Redesigning a minibinder against a HigA family antitoxin

The target was a HigA family addiction module antitoxin from Halomonadaceae.

Target sequence: AQKRKVIVMLFQPSHPGKMIRQNFLEPLSLTMTDLASAMDVSVSSISRIVNEKSEMTADMALRLSYVLGIDAKTWMHMQALYSLHIAEKKFTSGSLVKLNFPSEPEELGEKEFYSDL

Starting minibinder: DDEIEEDKREIRGILKGFKKDPKDVLIKLLEVFSRLQGRYEEEQIRLQEELKKTKDGEERKELKKELFKVRRDYVKADVAKMLIKQALYRLQ

Predicted structure:
């Protein structure tokens, strides 16, 4: 019971922009301009990611890996976990149909399937 | 730091038991990574206080390099915890 509560309460992935802001910019007193300059990108590009308005791209992840020392794959994984988490909150399957292709001659439900369509 | 190196060695030891009980291993790893993050946070605070007292330019540069390393290691631990939580969630 205690282990199940801990698991449920702790699964909240962060946007990679939050990780940049809270773990690098704020504690080290680095500005978005400092980071953008080091990465050779526009301040607006950094701002969009740091403010969680844009997804991490592979190009930005590679630049961050060089500048911050966190592997590009790690940045992309953080983004994937976050994006899936947000999407799962809104996901419904009511209008979705699993594709079912009969592979046996006696597969029951072929008539039922097509009649419901 | 000796405490950090001990935590890292503990992690390696916990991983050796993964075949027997993956869920128990993942929970133990969460606890150790959380403790490791706490040690990194303490080190950051110590370095930030040292930096406030330091005026020599070369010494400040060295302290900033250590701060950067500590934050990087903190983030790596945080990502590891995120992956572990994802794995535990899927095992429910």

Every structure and binding outcome below was computed rather than measured.

Trial 1. The Q48H/Y74H/Y89K variant was predicted to bind about as well as the starting design, which remained the incumbent. Binder H48 leaned more closely on target P27, and K89 formed a salt bridge with target E88, but H74 largely gave up the tyrosine's packing against target N23. These gains and losses may have cancelled.

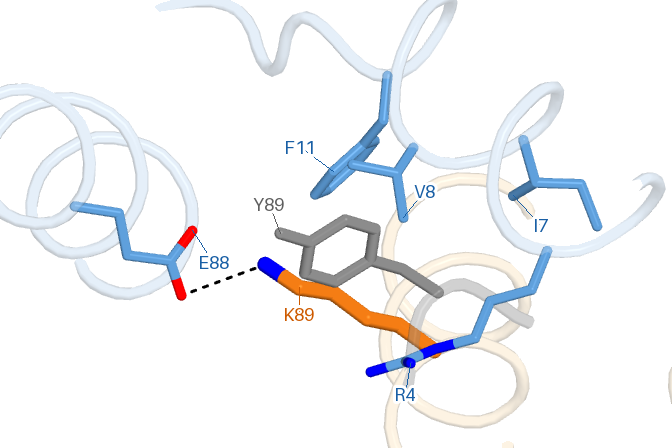
Y89K is shown with target V8, F11 and E88; in close-ups the old side chain is gray, the new one orange and the target's residues blue. Only one of the repeated predictions is pictured each time, with dashes for its possible hydrogen bonds; the text follows the consensus of the predictions, so the two can differ.

Trial 2. When introduced into the binder, V75T/V79A improved predicted binding, and both replacements were carried forward. Threonine is shaped like valine but carries a hydroxyl, and T75 kept its packing on target N23, F24 and I70 while reaching M19 and hydrogen bonding to N23. Binder D78 also gained a hydrogen bond to that asparagine. The smaller A79 only grazed target T74 and M78, perhaps letting the binder's third helix settle differently, though neither replacement was tested alone.

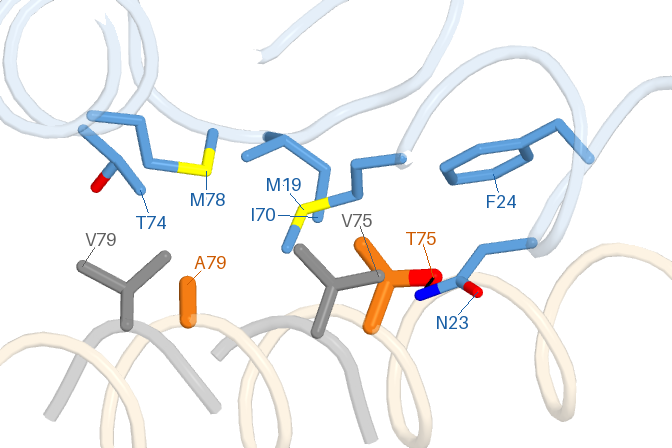
V75T/V79A is shown with target M19, N23, F24, I70, T74 and M78.

Trial 3. The modelled grip of the F68V/D78Y variant loosened, so the incumbent stayed. Binder F68 had rested on target F24 and L68, whereas the shorter valine reached only L28. Y78 found hydrogen bonds to target S14 but lacked the aspartate's bond to N23. The new polar contacts apparently did not repay the loss of that bond and of the hydrophobic packing.

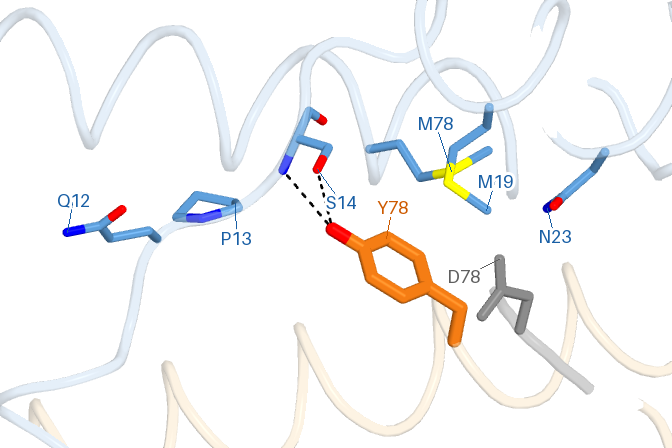
D78Y is shown with target S14, M19, N23 and M78.

Trial 4. The R72G/Q86L variant was expected to bind less avidly than the incumbent and was dropped. Glycine removed the side chain that had packed on target G69, and it also tends to destabilize helices. Binder L86 kept the glutamine's contact with target F11 but not with L81. The binder shifted on the target, and its T75 stopped packing on target M19 and N23, so the harm may have spread beyond the edited sites.

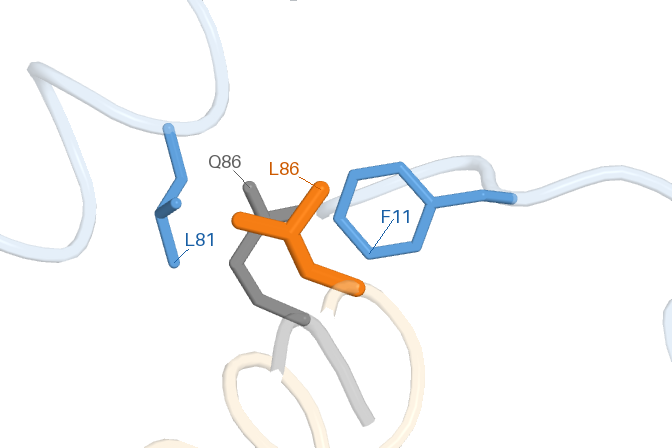
Q86L is shown with target F11 and L81.

Trial 5. Introducing F18V/K19E/T75I/L83I greatly impaired predicted binding, and the variant was discarded. No reliable binding arrangement emerged, so its contacts could not be read. In the incumbent, binder F18 and K19 had no lasting target contacts, and L83 lay on target H77. Isoleucine at 75 lacks the hydroxyl that could bond to target N23, a plausible cause, although changes to the binder's fold could also have contributed.

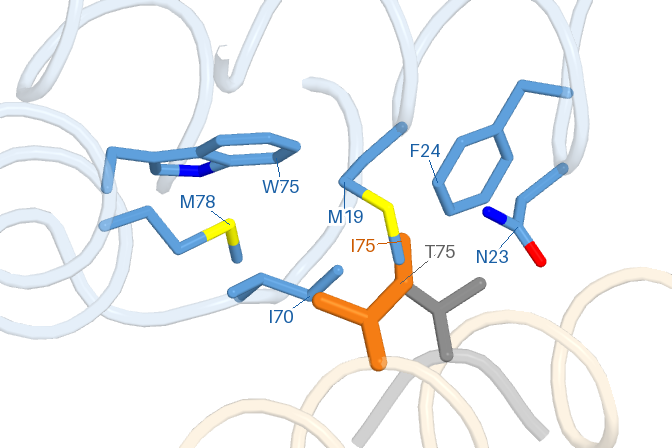
T75I is shown with target M19, N23, F24 and I70.

Trial 6. With R71H/A79N, the predicted grip loosened sharply, and the incumbent stood. The model could not place this variant with confidence. Binder R71 had stretched across target N23, P27 and L28 and hydrogen bonded to the backbone of N23, a reach that histidine lacks. Asparagine at 79 would have put a larger, polar group near target M19 and M78. Either change might have been responsible.

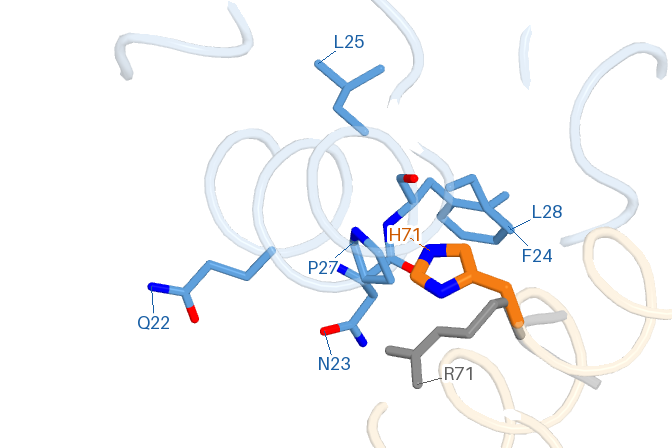
R71H is shown laid onto the earlier design's pose, with target N23, P27 and L28.

Trial 7. The D78E/L83I/A87K/Y89I variant was predicted to bind more avidly and became the incumbent. Binder E78 preserved the packing on target M19 and the hydrogen bond to N23, and I83 stayed on target H77. K87 made no lasting contact, while I89 kept target F11 but lost V8. Binder A79 and M82 gained packing on target M78 and P13, respectively, suggesting a better seated helix. The presence of L83I here argued against its being the sole cause of the loss in trial 5.

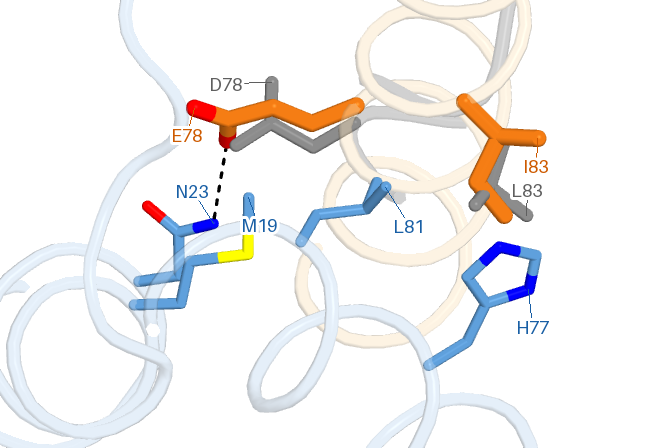
D78E/L83I is shown with target M19, N23, H77 and L81.

Trial 8. Adding D2P/V70D/Q92H improved computed binding, and all three replacements were kept. None of these positions touched the target steadily, before or after. Elsewhere, binder Q48 gained a hydrogen bond to the backbone of target P27 and binder R72 packed on target I70, while binder R71 traded its backbone bond and its contact with target L28 for packing on F24. The effect was presumably indirect, and the contacts did not reveal which replacement produced it.

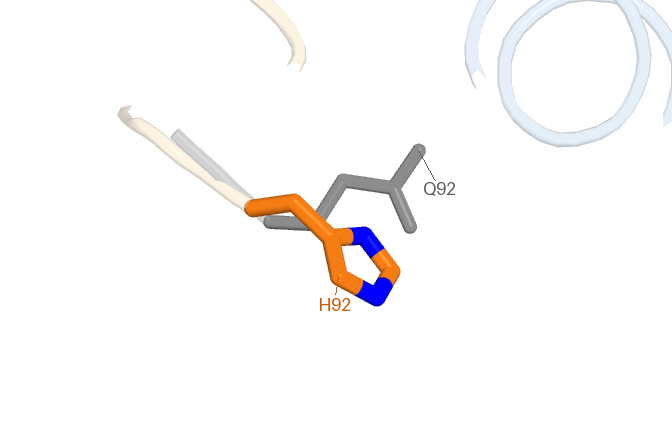
Q92H is shown, with no target residue close enough to be drawn.

Trial 9. The modelled grip of the I27M/L30Y/F68S/E78N variant loosened greatly, and it was set aside. No trustworthy complex was obtained. Binder F68 had covered target F24, L28 and L68, a hydrophobic patch that a small, polar serine would be poorly suited to fill. However, the variant also altered E78, which had bonded to target N23, and binder positions 27 and 30, near target R4 and I7, so the cause remained uncertain.

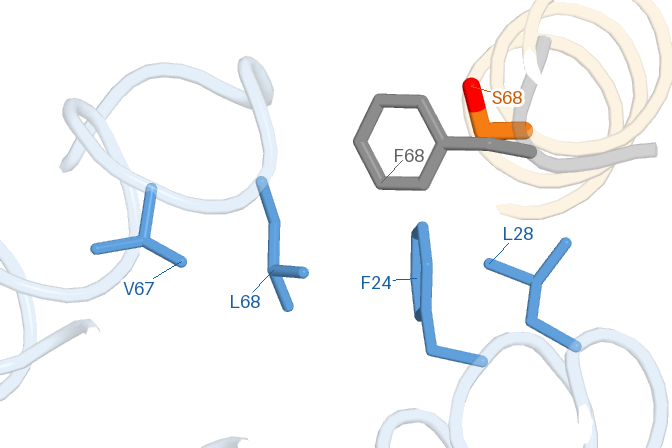
F68S is shown with target F24, L28, V67 and L68.

Trial 10. The I27V/E31R variant was expected to bind about as well as the incumbent, which was retained. Binder I27 had packed on target R4, and E31 had formed a salt bridge with it. Neither new residue held a steady contact. Since even reversing the charge cost nothing evident, this peripheral attachment probably contributed little.

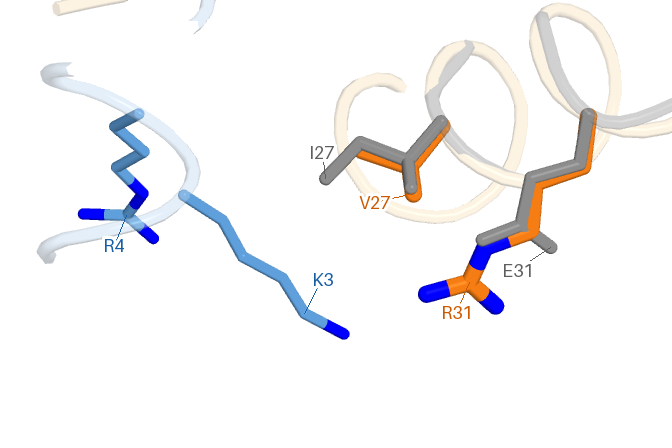
I27V/E31R is shown with target K3 and R4.

Trial 11. In this binder, F68M/K85V had little effect on predicted binding and was not adopted. Methionine, long and nonpolar, still covered target F24 and L28, although it missed L68, which binder R72 now contacted. V85 packed on target F11 as the lysine had, suggesting that this contact needed a hydrocarbon surface more than a charge.

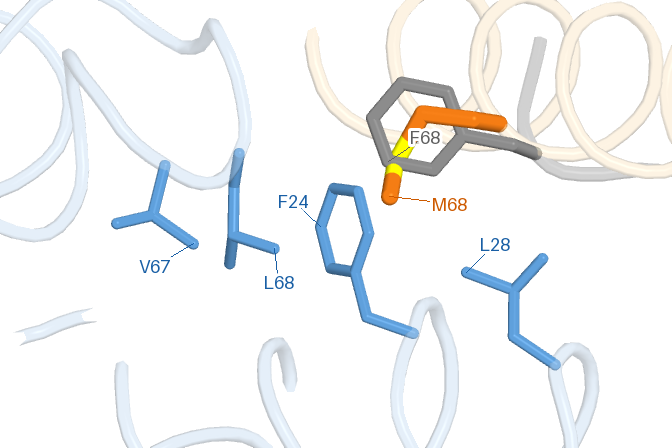
F68M is shown with target F24, L28, V67 and L68.

Trial 12. The predicted grip of the L67I/Q86S variant tightened, making it the new incumbent. Binder I67 packed on target L28 as the leucine had, and S86 kept the glutamine's contacts with target F11 and L81. The smaller serine may have fitted more comfortably, but no new contact appeared, and the contacts alone did not explain the gain.

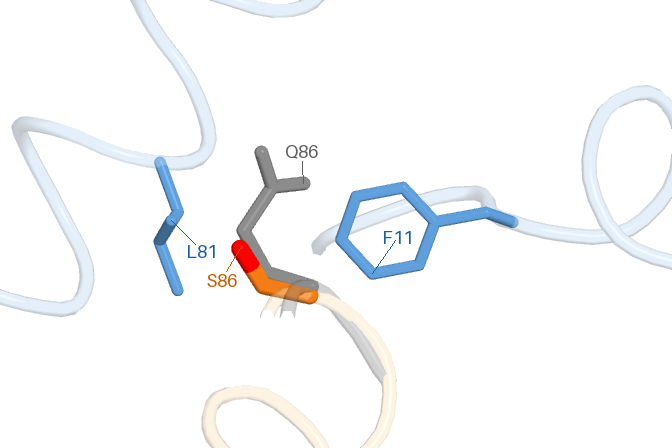
Q86S is shown with target F11 and L81.

Trial 13. The E31I/Q48K variant was predicted to bind less avidly than the incumbent and was not kept. Binder position 31 had no steady target contact with either side chain. Binder Q48 had hydrogen bonded to the backbone of target P27, whereas lysine only brushed that residue. Losing the bond was the visible change and a possible cause, though isoleucine might also have affected the binder itself.

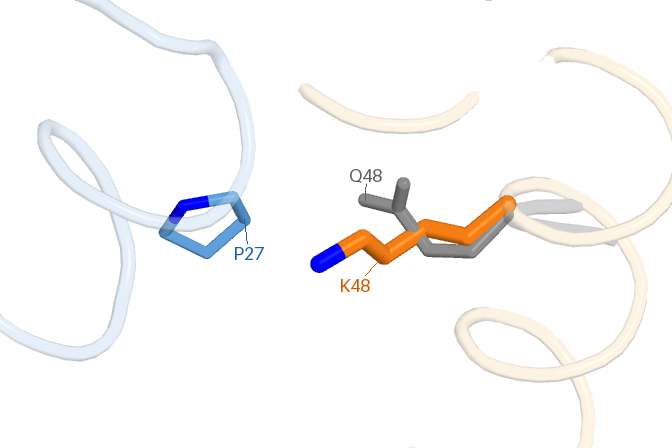
Q48K is shown with target P27.

Trial 14. Introducing Y74F/M82L left computed binding essentially unchanged, and the incumbent stayed. Binder F74 packed on target N23 as tyrosine had, suggesting that the hydroxyl was dispensable. L82 retained target P13 but lost the methionine's contacts with M78 and L81. Another nonpolar side chain thus seemed acceptable there, despite its shorter reach.

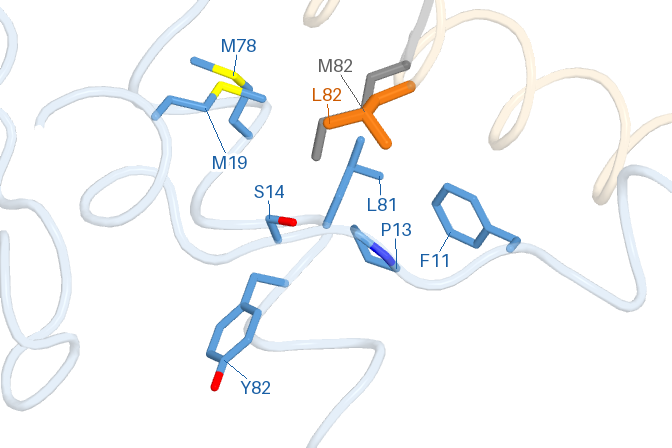
M82L is shown with target P13, M78 and L81.

Trial 15. With F68Y/R71K, the modelled grip loosened, and both replacements were rejected. Binder Y68 kept the phenylalanine's packing and added a hydrogen bond to the backbone of target L68, while K71 still lay on target N23 and P27. The contacts offered no clear explanation. Burying a hydroxyl may have been costly, or lysine may have been a poor substitute for arginine's broad, flat tip.

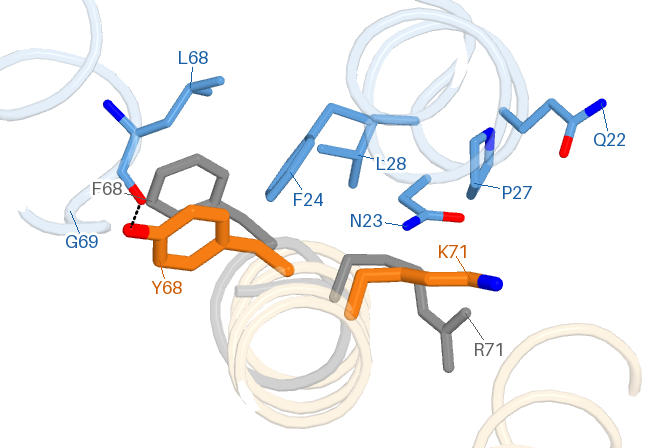
F68Y/R71K is shown with target N23, F24, P27, L28 and L68.

Trial 16. The R72W/H92Y variant was expected to bind less avidly, leaving the incumbent in place. Binder W72 hydrogen bonded to the backbone of target L68 and G69 but lost the arginine's packing on F24. Y92 added packing on target R4 and V8. A rigid ring may have suited position 72 less well than a flexible chain, and the added contacts evidently brought no net benefit.

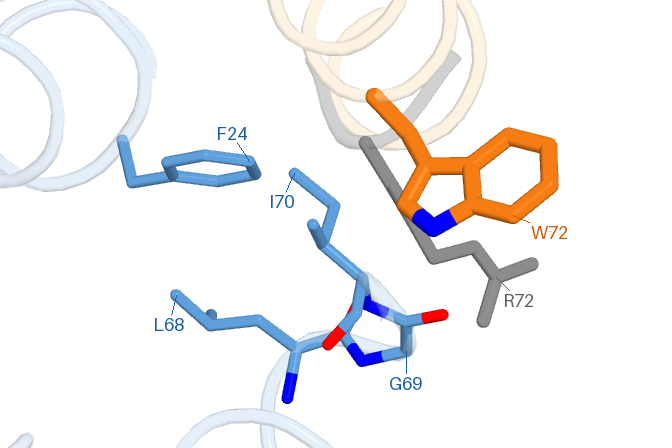
R72W is shown with target F24, L68, G69 and I70.

Trial 17. Together, Q48W/F68L/R71S/A79F severely impaired predicted binding, and none was kept. Binder W48 spread over target P27, L28 and S29, but binder L68 no longer reached target L68, and S71 traded packing on target N23 and P27 for a backbone hydrogen bond and contact with F24. Binder F79 pressed against target T74, H77 and M78. Its bulk may have wedged the helix outward, since binder E78 lost its bond to target N23 and S86 lost target L81.

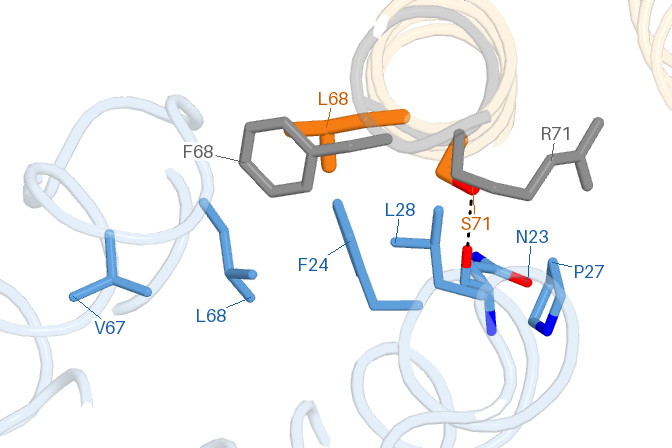
F68L/R71S is shown with target N23, F24, P27, L28 and L68.

Trial 18. The computed grip of the K64E/K76R variant loosened, so the incumbent remained. Binder position 64 only skimmed target L28 with either charge. R76 exchanged the lysine's packing on target I70 for a hydrogen bond to the backbone of G69. That may have been a poor trade, and new binder contacts with target F113 and Y114 did not rescue it.

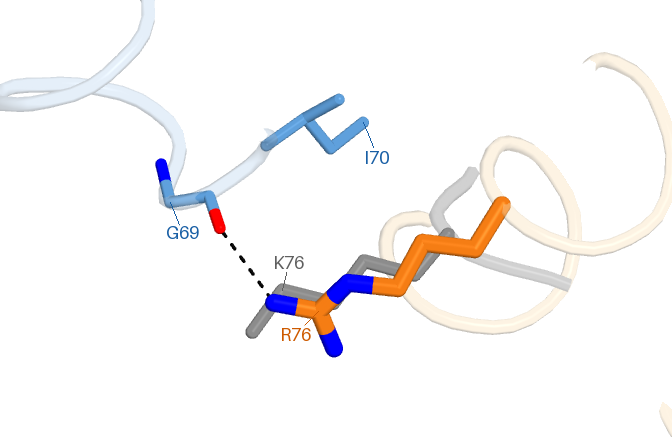
K76R is shown with target G69 and I70.

Trial 19. The L51I/K64R variant was predicted to bind less avidly than the incumbent and was dropped. Binder position 51 made no lasting target contact in either form. R64 gained a hydrogen bond to the backbone of target L28, while binder R72 lost its packing on target I70. As in trial 18, weaker predicted binding accompanied a lost I70 contact, although trial 2 had improved despite such a loss.

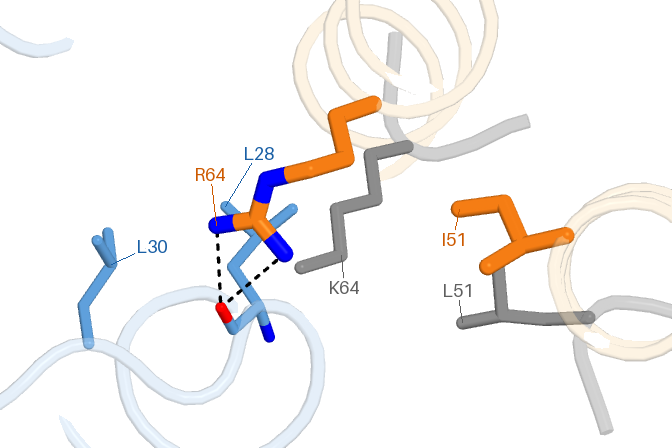
L51I/K64R is shown with target L28 and L30.

The best design was the incumbent from trial 12, predicted with a confident interface to bind far better than the start. It carried D2P/L67I/V70D/V75T/D78E/V79A/L83I/Q86S/A87K/Y89I/Q92H.

Final minibinder: DPEIEEDKREIRGILKGFKKDPKDVLIKLLEVFSRLQGRYEEEQIRLQEELKKTKDGEERKELKKEIFKDRRDYTKAEAAKMIIKSKLIRLH

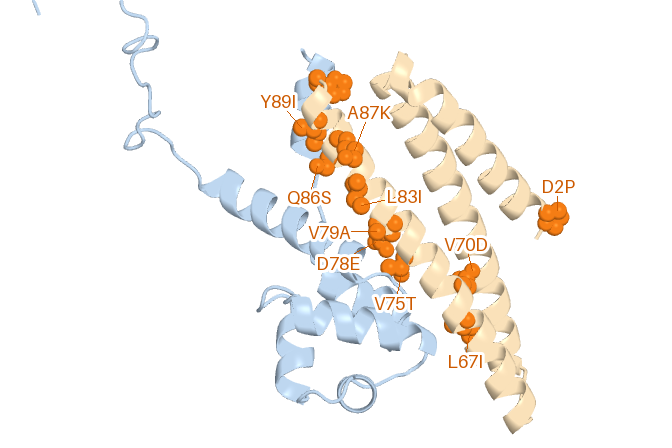
The final complex is shown with the target in pale blue, the binder in pale orange and side chains that differ from the start as orange spheres.

The predictions favored an interface carried by the binder's third helix, though replacements always came in groups, so each preference was an inference. At one end, target F24, L28 and L68 suited a large nonpolar residue at binder position 68, with phenylalanine retained and methionine tolerated, and I67 alongside. Binder R71, R72 and K76 laid long side chains over target P27, F24 and I70, and binder Q48 reached from the second helix to bond with the backbone of target P27.

In the middle, the models favored hydrogen bonds to target N23 from binder T75 and E78, an aromatic ring at 74, and a small alanine at 79 against target M78. At the other end, they favored nonpolar residues at binder positions 82, 83 and 89 against target P13, H77 and F11, with a small serine at 86 beside target F11 and L81.

The predictions argued against enlarging binder position 79, putting small or polar residues at 68, replacing either arginine at 71 and 72, or giving up the hydrogen bonds to target N23. Extra hydrogen bonds or bulky contacts at the rim were no reliable route to stronger predicted binding.